Designing a minibinder against ribosome hibernation promoting factor

The binder covers a largely hydrophobic stretch of beta strands and loops near the C-terminus of ribosome hibernation promoting factor. Its two strands pair with target strands, and its second helix lies across the adjoining surface. All structures and binding changes here are a computational model's predictions, not observations.

Target sequence: MNTSVRFKNLEPSDALKSYVREKLDRMEKYFNGPAEASVVLSIEKFRHSAEINIMGDRLTINGKEETEEMYSAIDMVLDKLEVQIKKNKQKSRAFRSKGKTGSRASDQGGDEVSGQPRVRVQHIEYKPMDVDEAVMQMDLINNSFLVFTNARTETVNVLYRQKDGNYGLIQPRA

Starting binder: GPPPPDLTMSIELDLDGPDAEEEAREAFEDMREAVVDAIEDGYRIRSIGVQPNNSGDDDELWELVRELTAELAILLEILQRQ

The predicted pose of the binder on its target:
Amino acid sequence: MNTSVRFKNLEPSDALKSYVREKLDRMEKYFNGPAEASVVLSIEKFRHSAEINIMGDRLTINGKEETEEMYSAIDMVLDKLEVQIKKNKQKSRAFRSKGKTGSRASDQGGDEVSGQPRVRVQHIEYKPMDVDEAVMQMDLINNSFLVFTNARTETVNVLYRQKDGNYGLIQPRA
Amino acid sequence: GPPPPDLTMSIELDLDGPDAEEEAREAFEDMREAVVDAIEDGYRIRSIGVQPNNSGDDDELWELVRELTAELAILLEILQRQ
């Protein structure tokens, strides 16, 4: 995994670099394509902080932990990230690790939540979806609308939840 | 080569703020751009989920989101038929 390590308010440490790189190399198995990691290690008084961003498989995951020991902070943030990666592999969600969004919006003032776009993309194995499967997805995921290609009709449909709890199906004519 | 994998996409909408209509339109514009980009890169889109955070009370906002979602479905149909 291509890993960048930066040190703020402390001297660079080859031991810390190696520790983080070894742990991140073990996580590379969760990614099908290339993955990059950005690590910032910092100290302020007694607070040791580790912030890690991982980008791969159109997924962007970040975490930050603060403890009284740097190795503990690194361990805690990496455990948190591993849980997030496993959850995203189980759910049909993905973020693009690099997108066209980096240069398109000039009025993006107030973008303080780093790396969390409102549009999420995930790679999945091909699996046909009919209306019964779409209903199951709606029940499992907090969606109010689901746009999908109906495997029976080979047309795009929209399944949506009505206010009375029943489902509606839109089959646009193209 | 082998066909690219399918994509699953989603939109999260914040419908509680005073700018909810504008934010919904912007989010769907972003999604339309992402859909076009994915199709141009050779992907197929299996599904797109729309996740409003809290929209029980505003029938006009609900209808707007429903209309935007239907328009998105039409766009996807047109793009994937090529």

Each step makes changes to the binder and is compared with the parent sequence, the best design so far.

Problem: Binder Y43, in a loop, rests on target H123, and D59, in the second helix, forms a salt bridge with target K163. What does Y43Q+D59N do?

Solution: Predicted binding is about the same, so the parent sequence stays. Q43 finds no lasting partner, while N59 hydrogen-bonds to K163. Neither the ring nor the charge appears essential.

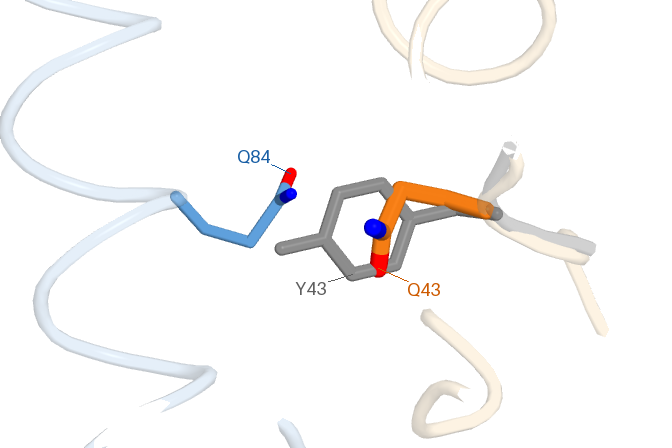
Y43Q near target Q84, with the old binder overlaid on the new pose; close-ups show old side chains gray, new ones orange and target residues blue. In every panel, a dashed line is a polar contact in that particular model; the text counts only contacts that most of the models share.

Problem: Loop residue D6 pairs its backbone with target I124 and touches Y126, while A27, in the first helix, grazes target V119. How does D6T+A27S fare?

Solution: Predicted affinity is much higher, and this becomes the parent sequence. T6 keeps the old contacts and adds packing on I124, plausibly through its methyl group. S27 hydrogen-bonds to target R118, which also gains a salt bridge from binder E23. Either change could be responsible.

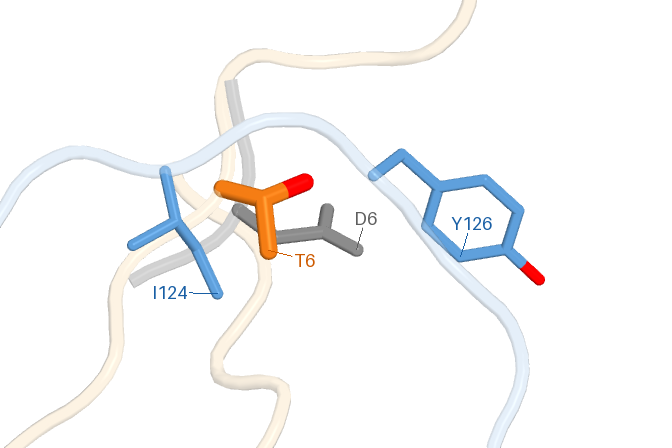
D6T with target I124 and Y126.

Problem: D30, in the first helix, brushes target F95 and V119. R66, in the second, lies on target F145 and I170 and hydrogen-bonds to Y160. What follows from D30S+R66K?

Solution: The predicted effect is neutral, and neither change is kept. K66 preserves arginine's contacts and also packs against Y160, so lysine seems an adequate substitute. S30 touches target P117, but binder S27 loses its bond to R118.

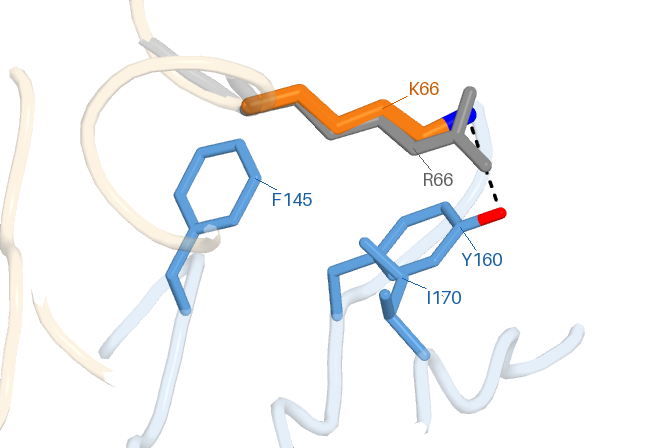
R66K with target F145, Y160 and I170.

Problem: L7, on the first strand, sits against target V121 and H123. I48, on the second, pairs with and packs against target V147. What happens with L7F+I48F?

Solution: The pair is expected to reduce affinity sharply and is dropped. The model cannot place this binder reliably, so its contacts are unknown. One or both rings may be too bulky for closely paired strands.

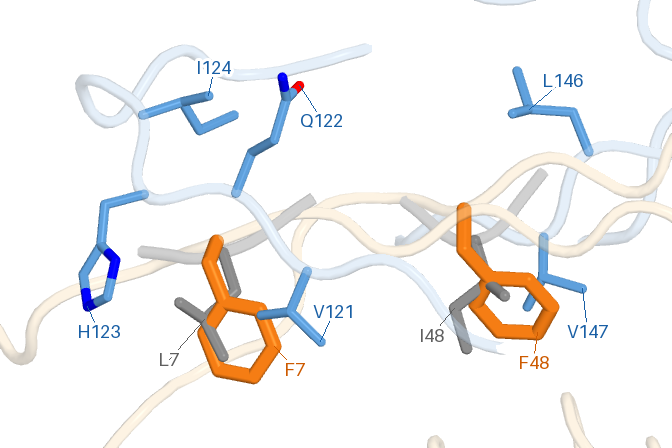
L7F+I48F overlaid on the earlier pose, with target V121 to I124, L146 and V147.

Problem: Second-strand V50 makes backbone bonds with target S144 and F145 and leans on the F145 ring. A73, in the second helix, lightly touches target V147, V156 and V158. What about V50Q+A73W?

Solution: Predicted binding is far weaker, and the parent sequence stands. No dependable pose emerges. Glutamine may be too polar beside F145, or tryptophan too large among the valines.

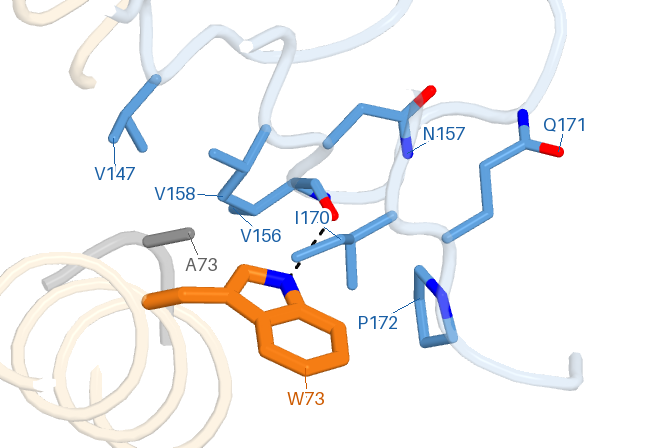
A73W among target V147, V156, V158, I170 and P172.

Problem: In the first helix, S27 hydrogen-bonds to target R118 and M31 contacts target V119. What is the effect of S27T+M31W?

Solution: It is predicted to impair binding and is set aside. T27 and W31 now meet target G115 and P117, respectively, and the binder shifts, losing packing on I124 and V121. The added bulk may displace its first strand.

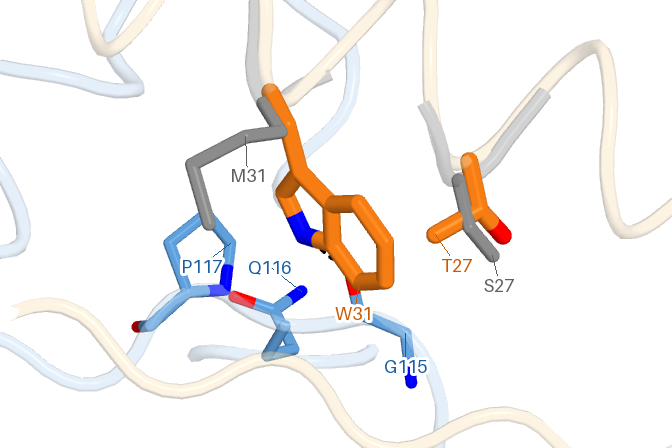
S27T+M31W with target G115, Q116 and P117.

Problem: First-strand M9 packs against target V121, and R66 contacts target F145, Y160 and I170. How does M9L+R66K compare?

Solution: Predicted binding is stronger, giving a new parent sequence. L9 stays on V121 and K66 again adds packing on Y160, while binder I11 and P52 gain contacts with target R118 and F145, respectively. The earlier neutral step with R66K hints that the less flexible leucine helps, though D30S could have masked a benefit from lysine.

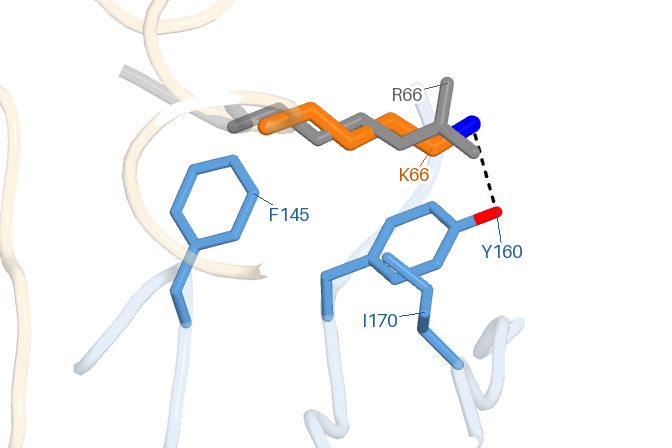
R66K beside target F145, Y160 and I170.

Problem: T6 pairs with target I124 and packs on it and Y126, while S27 now only skims target R118. What comes of T6E+S27A?

Solution: The predicted effect is strongly negative, so both are discarded. E6 retains Y126 but loses I124, backbone pairing included, and A27 has no stable contact. The binder moves, perhaps because a long, charged side chain cannot replace threonine against isoleucine.

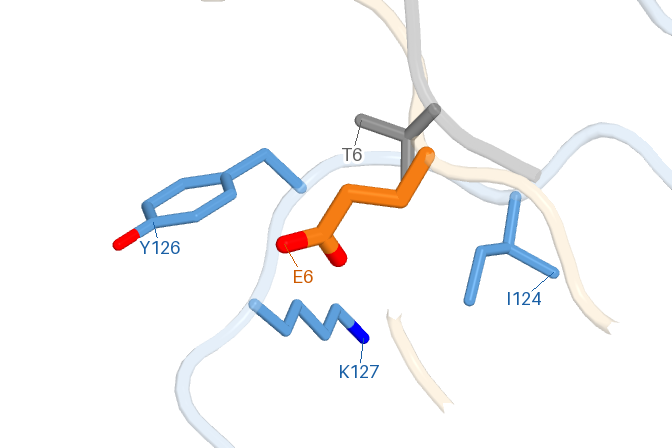
T6E with target I124, Y126 and K127.

Problem: P52, on the second strand, rests against target S144 and F145, and A73 against target V156. What does P52I+A73L bring?

Solution: Predicted affinity hardly moves, and the parent sequence is retained. I52 keeps proline's partners, and L73 extends to target N157, V158 and I170. Leucine appears to fit, but contacts lost at target R118 and P172 may offset any gain.

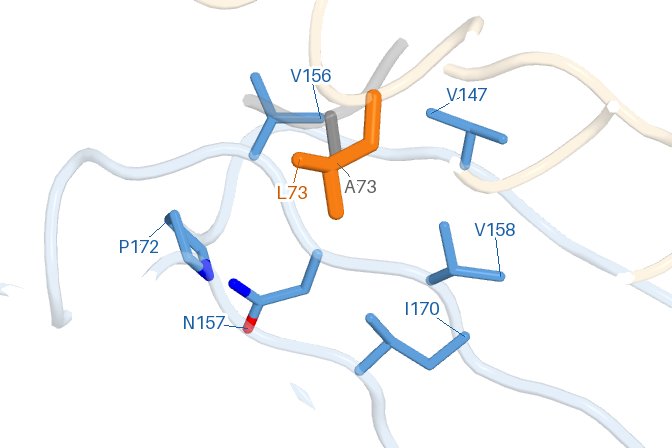
A73L with target V147, V156 to V158, I170 and P172.

Problem: I11, on the first strand, touches target R118, and Q51, on the second, touches target N143. How does I11V+Q51N turn out?

Solution: No real change in binding is predicted, and neither is adopted. V11 still reaches R118. N51 hydrogen-bonds to N143 and the target S144 backbone, but binder V50 loses its own bond to S144, a possible even trade.

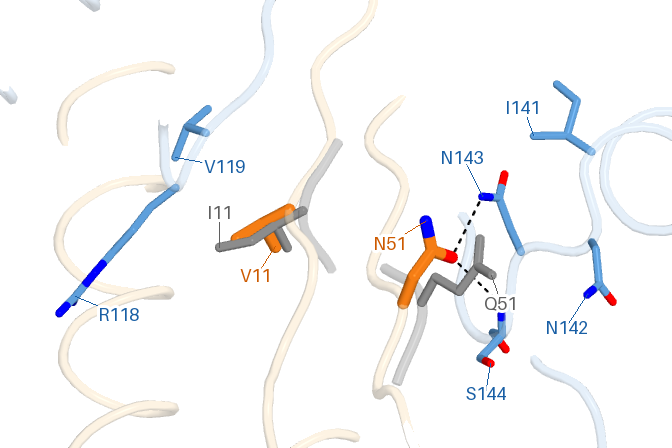
I11V+Q51N with target R118, V119 and I141 to S144.

Problem: In the first helix, E23 forms a salt bridge with target R118, and D37 has no regular partner. What results from E23D+D37N?

Solution: Predicted binding stays level, leaving the parent sequence in place. The shorter D23 scarcely reaches R118, and N37 remains unengaged. This salt bridge seems dispensable.

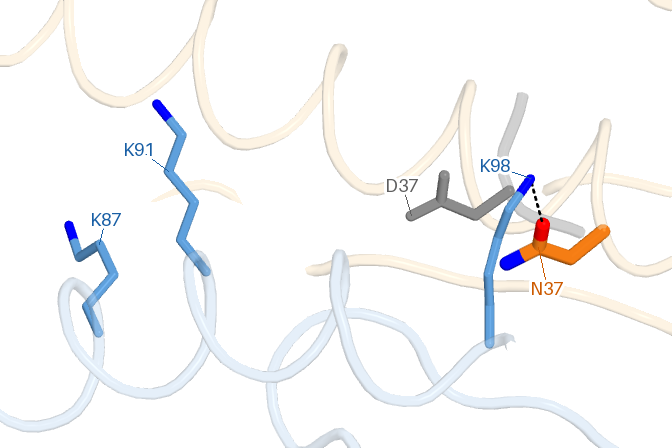
D37N near target K87, K91 and K98.

Problem: L7 packs against target V121 and H123, while first-helix E33 makes no sustained contact. What does L7K+E33W do?

Solution: Predicted affinity is much lower, and the pair is rejected. Neither new residue engages the target, and the binder shifts, losing contacts at I124 and R118. The likelier cause is lysine's charge at a hydrophobic site, although tryptophan may contribute.

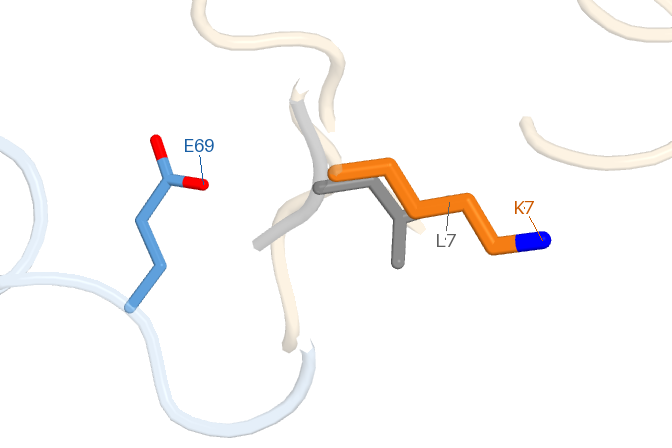
L7K near target E69.

Problem: T6 contacts target I124 and Y126, and T69, in the second helix, lies on target F145 and V158. What happens under T6E+T69A?

Solution: This is expected to reduce affinity greatly and is not kept. In a shifted pose, E6 loses I124 and only grazes target N62, G63 and Y126, while A69 loses F145. Both steps containing T6E lose the I124 pairing, which casts suspicion on glutamate without isolating it.

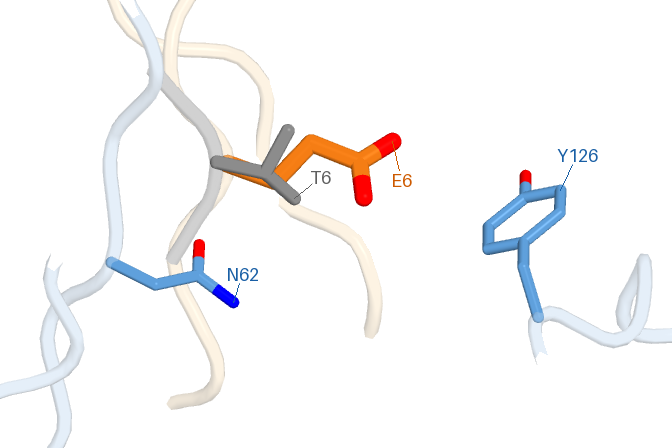
T6E with target N62 and Y126.

Problem: L7 sits on target V121 and H123. Loop residue R46 lies along target I124, K127 and M129, bonding to the K127 backbone and forming a salt bridge with E133. What about L7T+R46V?

Solution: The predicted effect is negative, so the parent sequence remains. The pose moves, T7 exchanges its packing for a hydrogen bond to the target Q122 backbone, and V46 makes only glancing contacts. Threonine may be too polar, or valine too short and unable to form arginine's bonds.

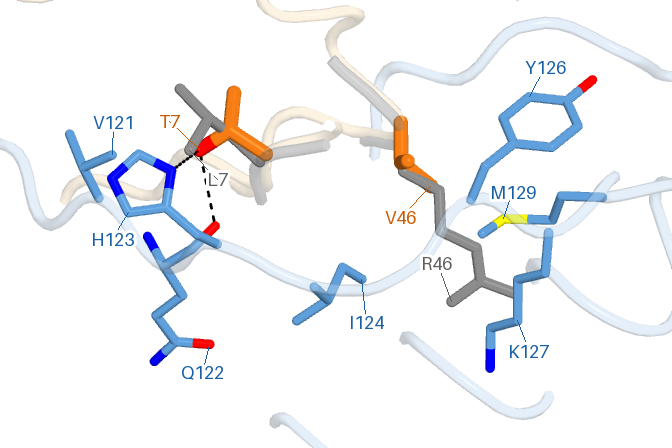
L7T+R46V with target V121 to I124, Y126, K127 and M129.

Problem: E33 has no consistent target partner, and V65, in the second helix, touches target F145. How does E33S+V65I fare?

Solution: Predicted affinity is similar, and the changes are left behind. Although the binder shifts, I65 stays on F145 and S33 remains free. Either branched hydrophobic residue seems to serve at 65.

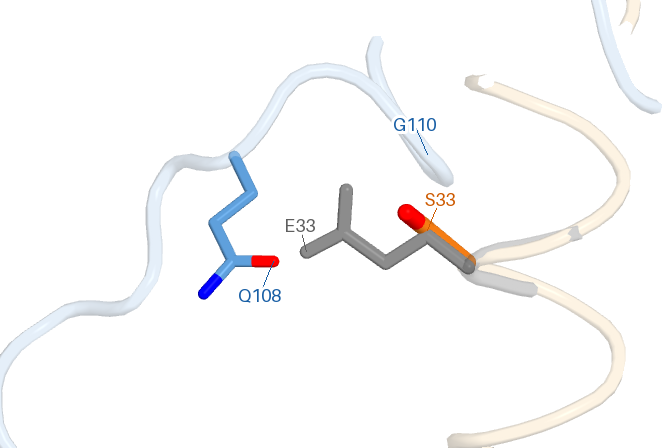
E33S near target Q108 and G110.

Problem: L7 contacts target V121 and H123, and P52 contacts target S144 and F145. What follows from L7V+P52V?

Solution: The pair is predicted to improve binding and becomes the parent sequence. V7 keeps leucine's partners and adds target Q122, while V52 keeps proline's and adds a backbone hydrogen bond to S144. Valine suits strands and has the backbone NH that proline lacks. Isoleucine at 52 shares these traits, yet its step is neutral, so the credit remains uncertain.

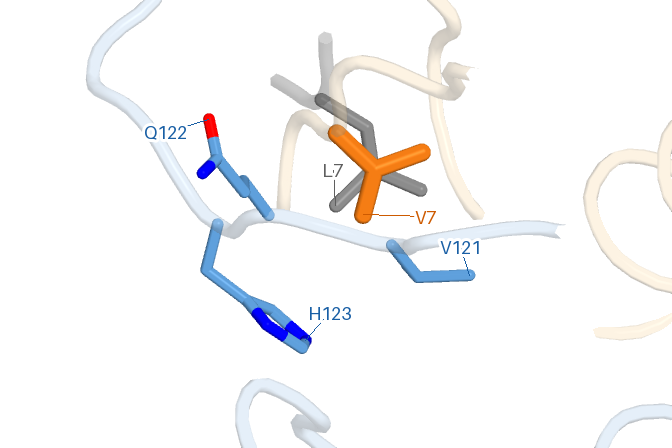
L7V with target V121, Q122 and H123.

Problem: First-helix E40 has no persistent contact, and K66 packs on target F145, Y160 and I170 while hydrogen-bonding to Y160. What does E40Q+K66M do?

Solution: Predicted binding is essentially unchanged, and the parent sequence is kept. Q40 stays unengaged, and M66 preserves the packing without the hydrogen bond. A long side chain seems to matter more here than charge.

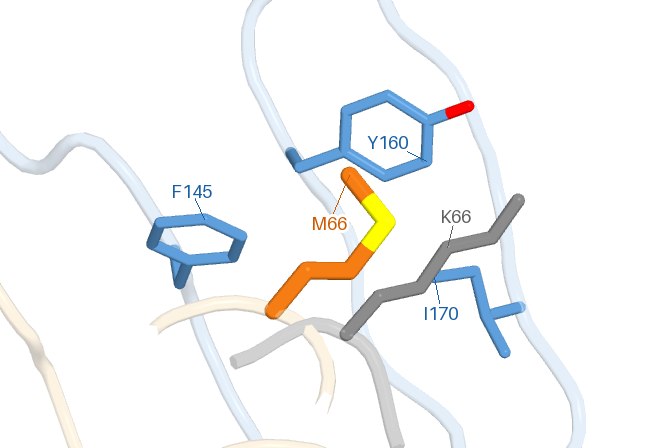
K66M with target F145, Y160 and I170.

The best design carries D6T+L7V+M9L+A27S+P52V+R66K, and its predicted binding is far stronger than that of the starting binder.

Final binder: GPPPPTVTLSIELDLDGPDAEEEARESFEDMREAVVDAIEDGYRIRSIGVQVNNSGDDDELWELVKELTAELAILLEILQRQ

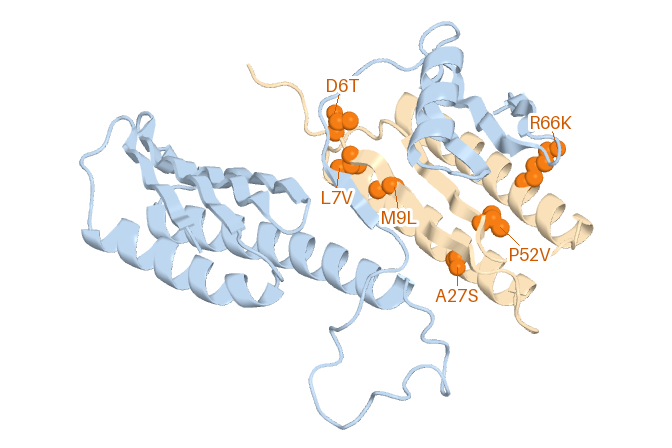
The final complex, with the target pale blue, the binder pale orange and changed side chains as orange spheres.

The predictions favor backbone pairing on both strands: binder T6, T8 and S10 with target I124, Q122 and R120, and binder I48, V50 and V52 with target V147, F145 and S144. Along the first, they favor threonine at 6, valine at 7 and leucine at 9, covering target V121 to Y126. Serine at 27 beside target R118 and arginine at 46 reaching target K127 and E133 supply polar contacts.

Target F145 is a hub for hydrophobic packing by binder V50, V52, W62, V65, T69 and a long side chain at 66, whether lysine, arginine or methionine. Nearby, target V156 accepts alanine or leucine at binder position 73. The salt bridges from binder positions 23 and 59 appear optional.

Since changes come in pairs, individual blame is inferred. The predictions most consistently disfavor glutamate at 6 and aromatic, charged or polar replacements at 7. They also suggest avoiding large rings at 31, 48 and 73, glutamine at 50, and a short side chain at 46.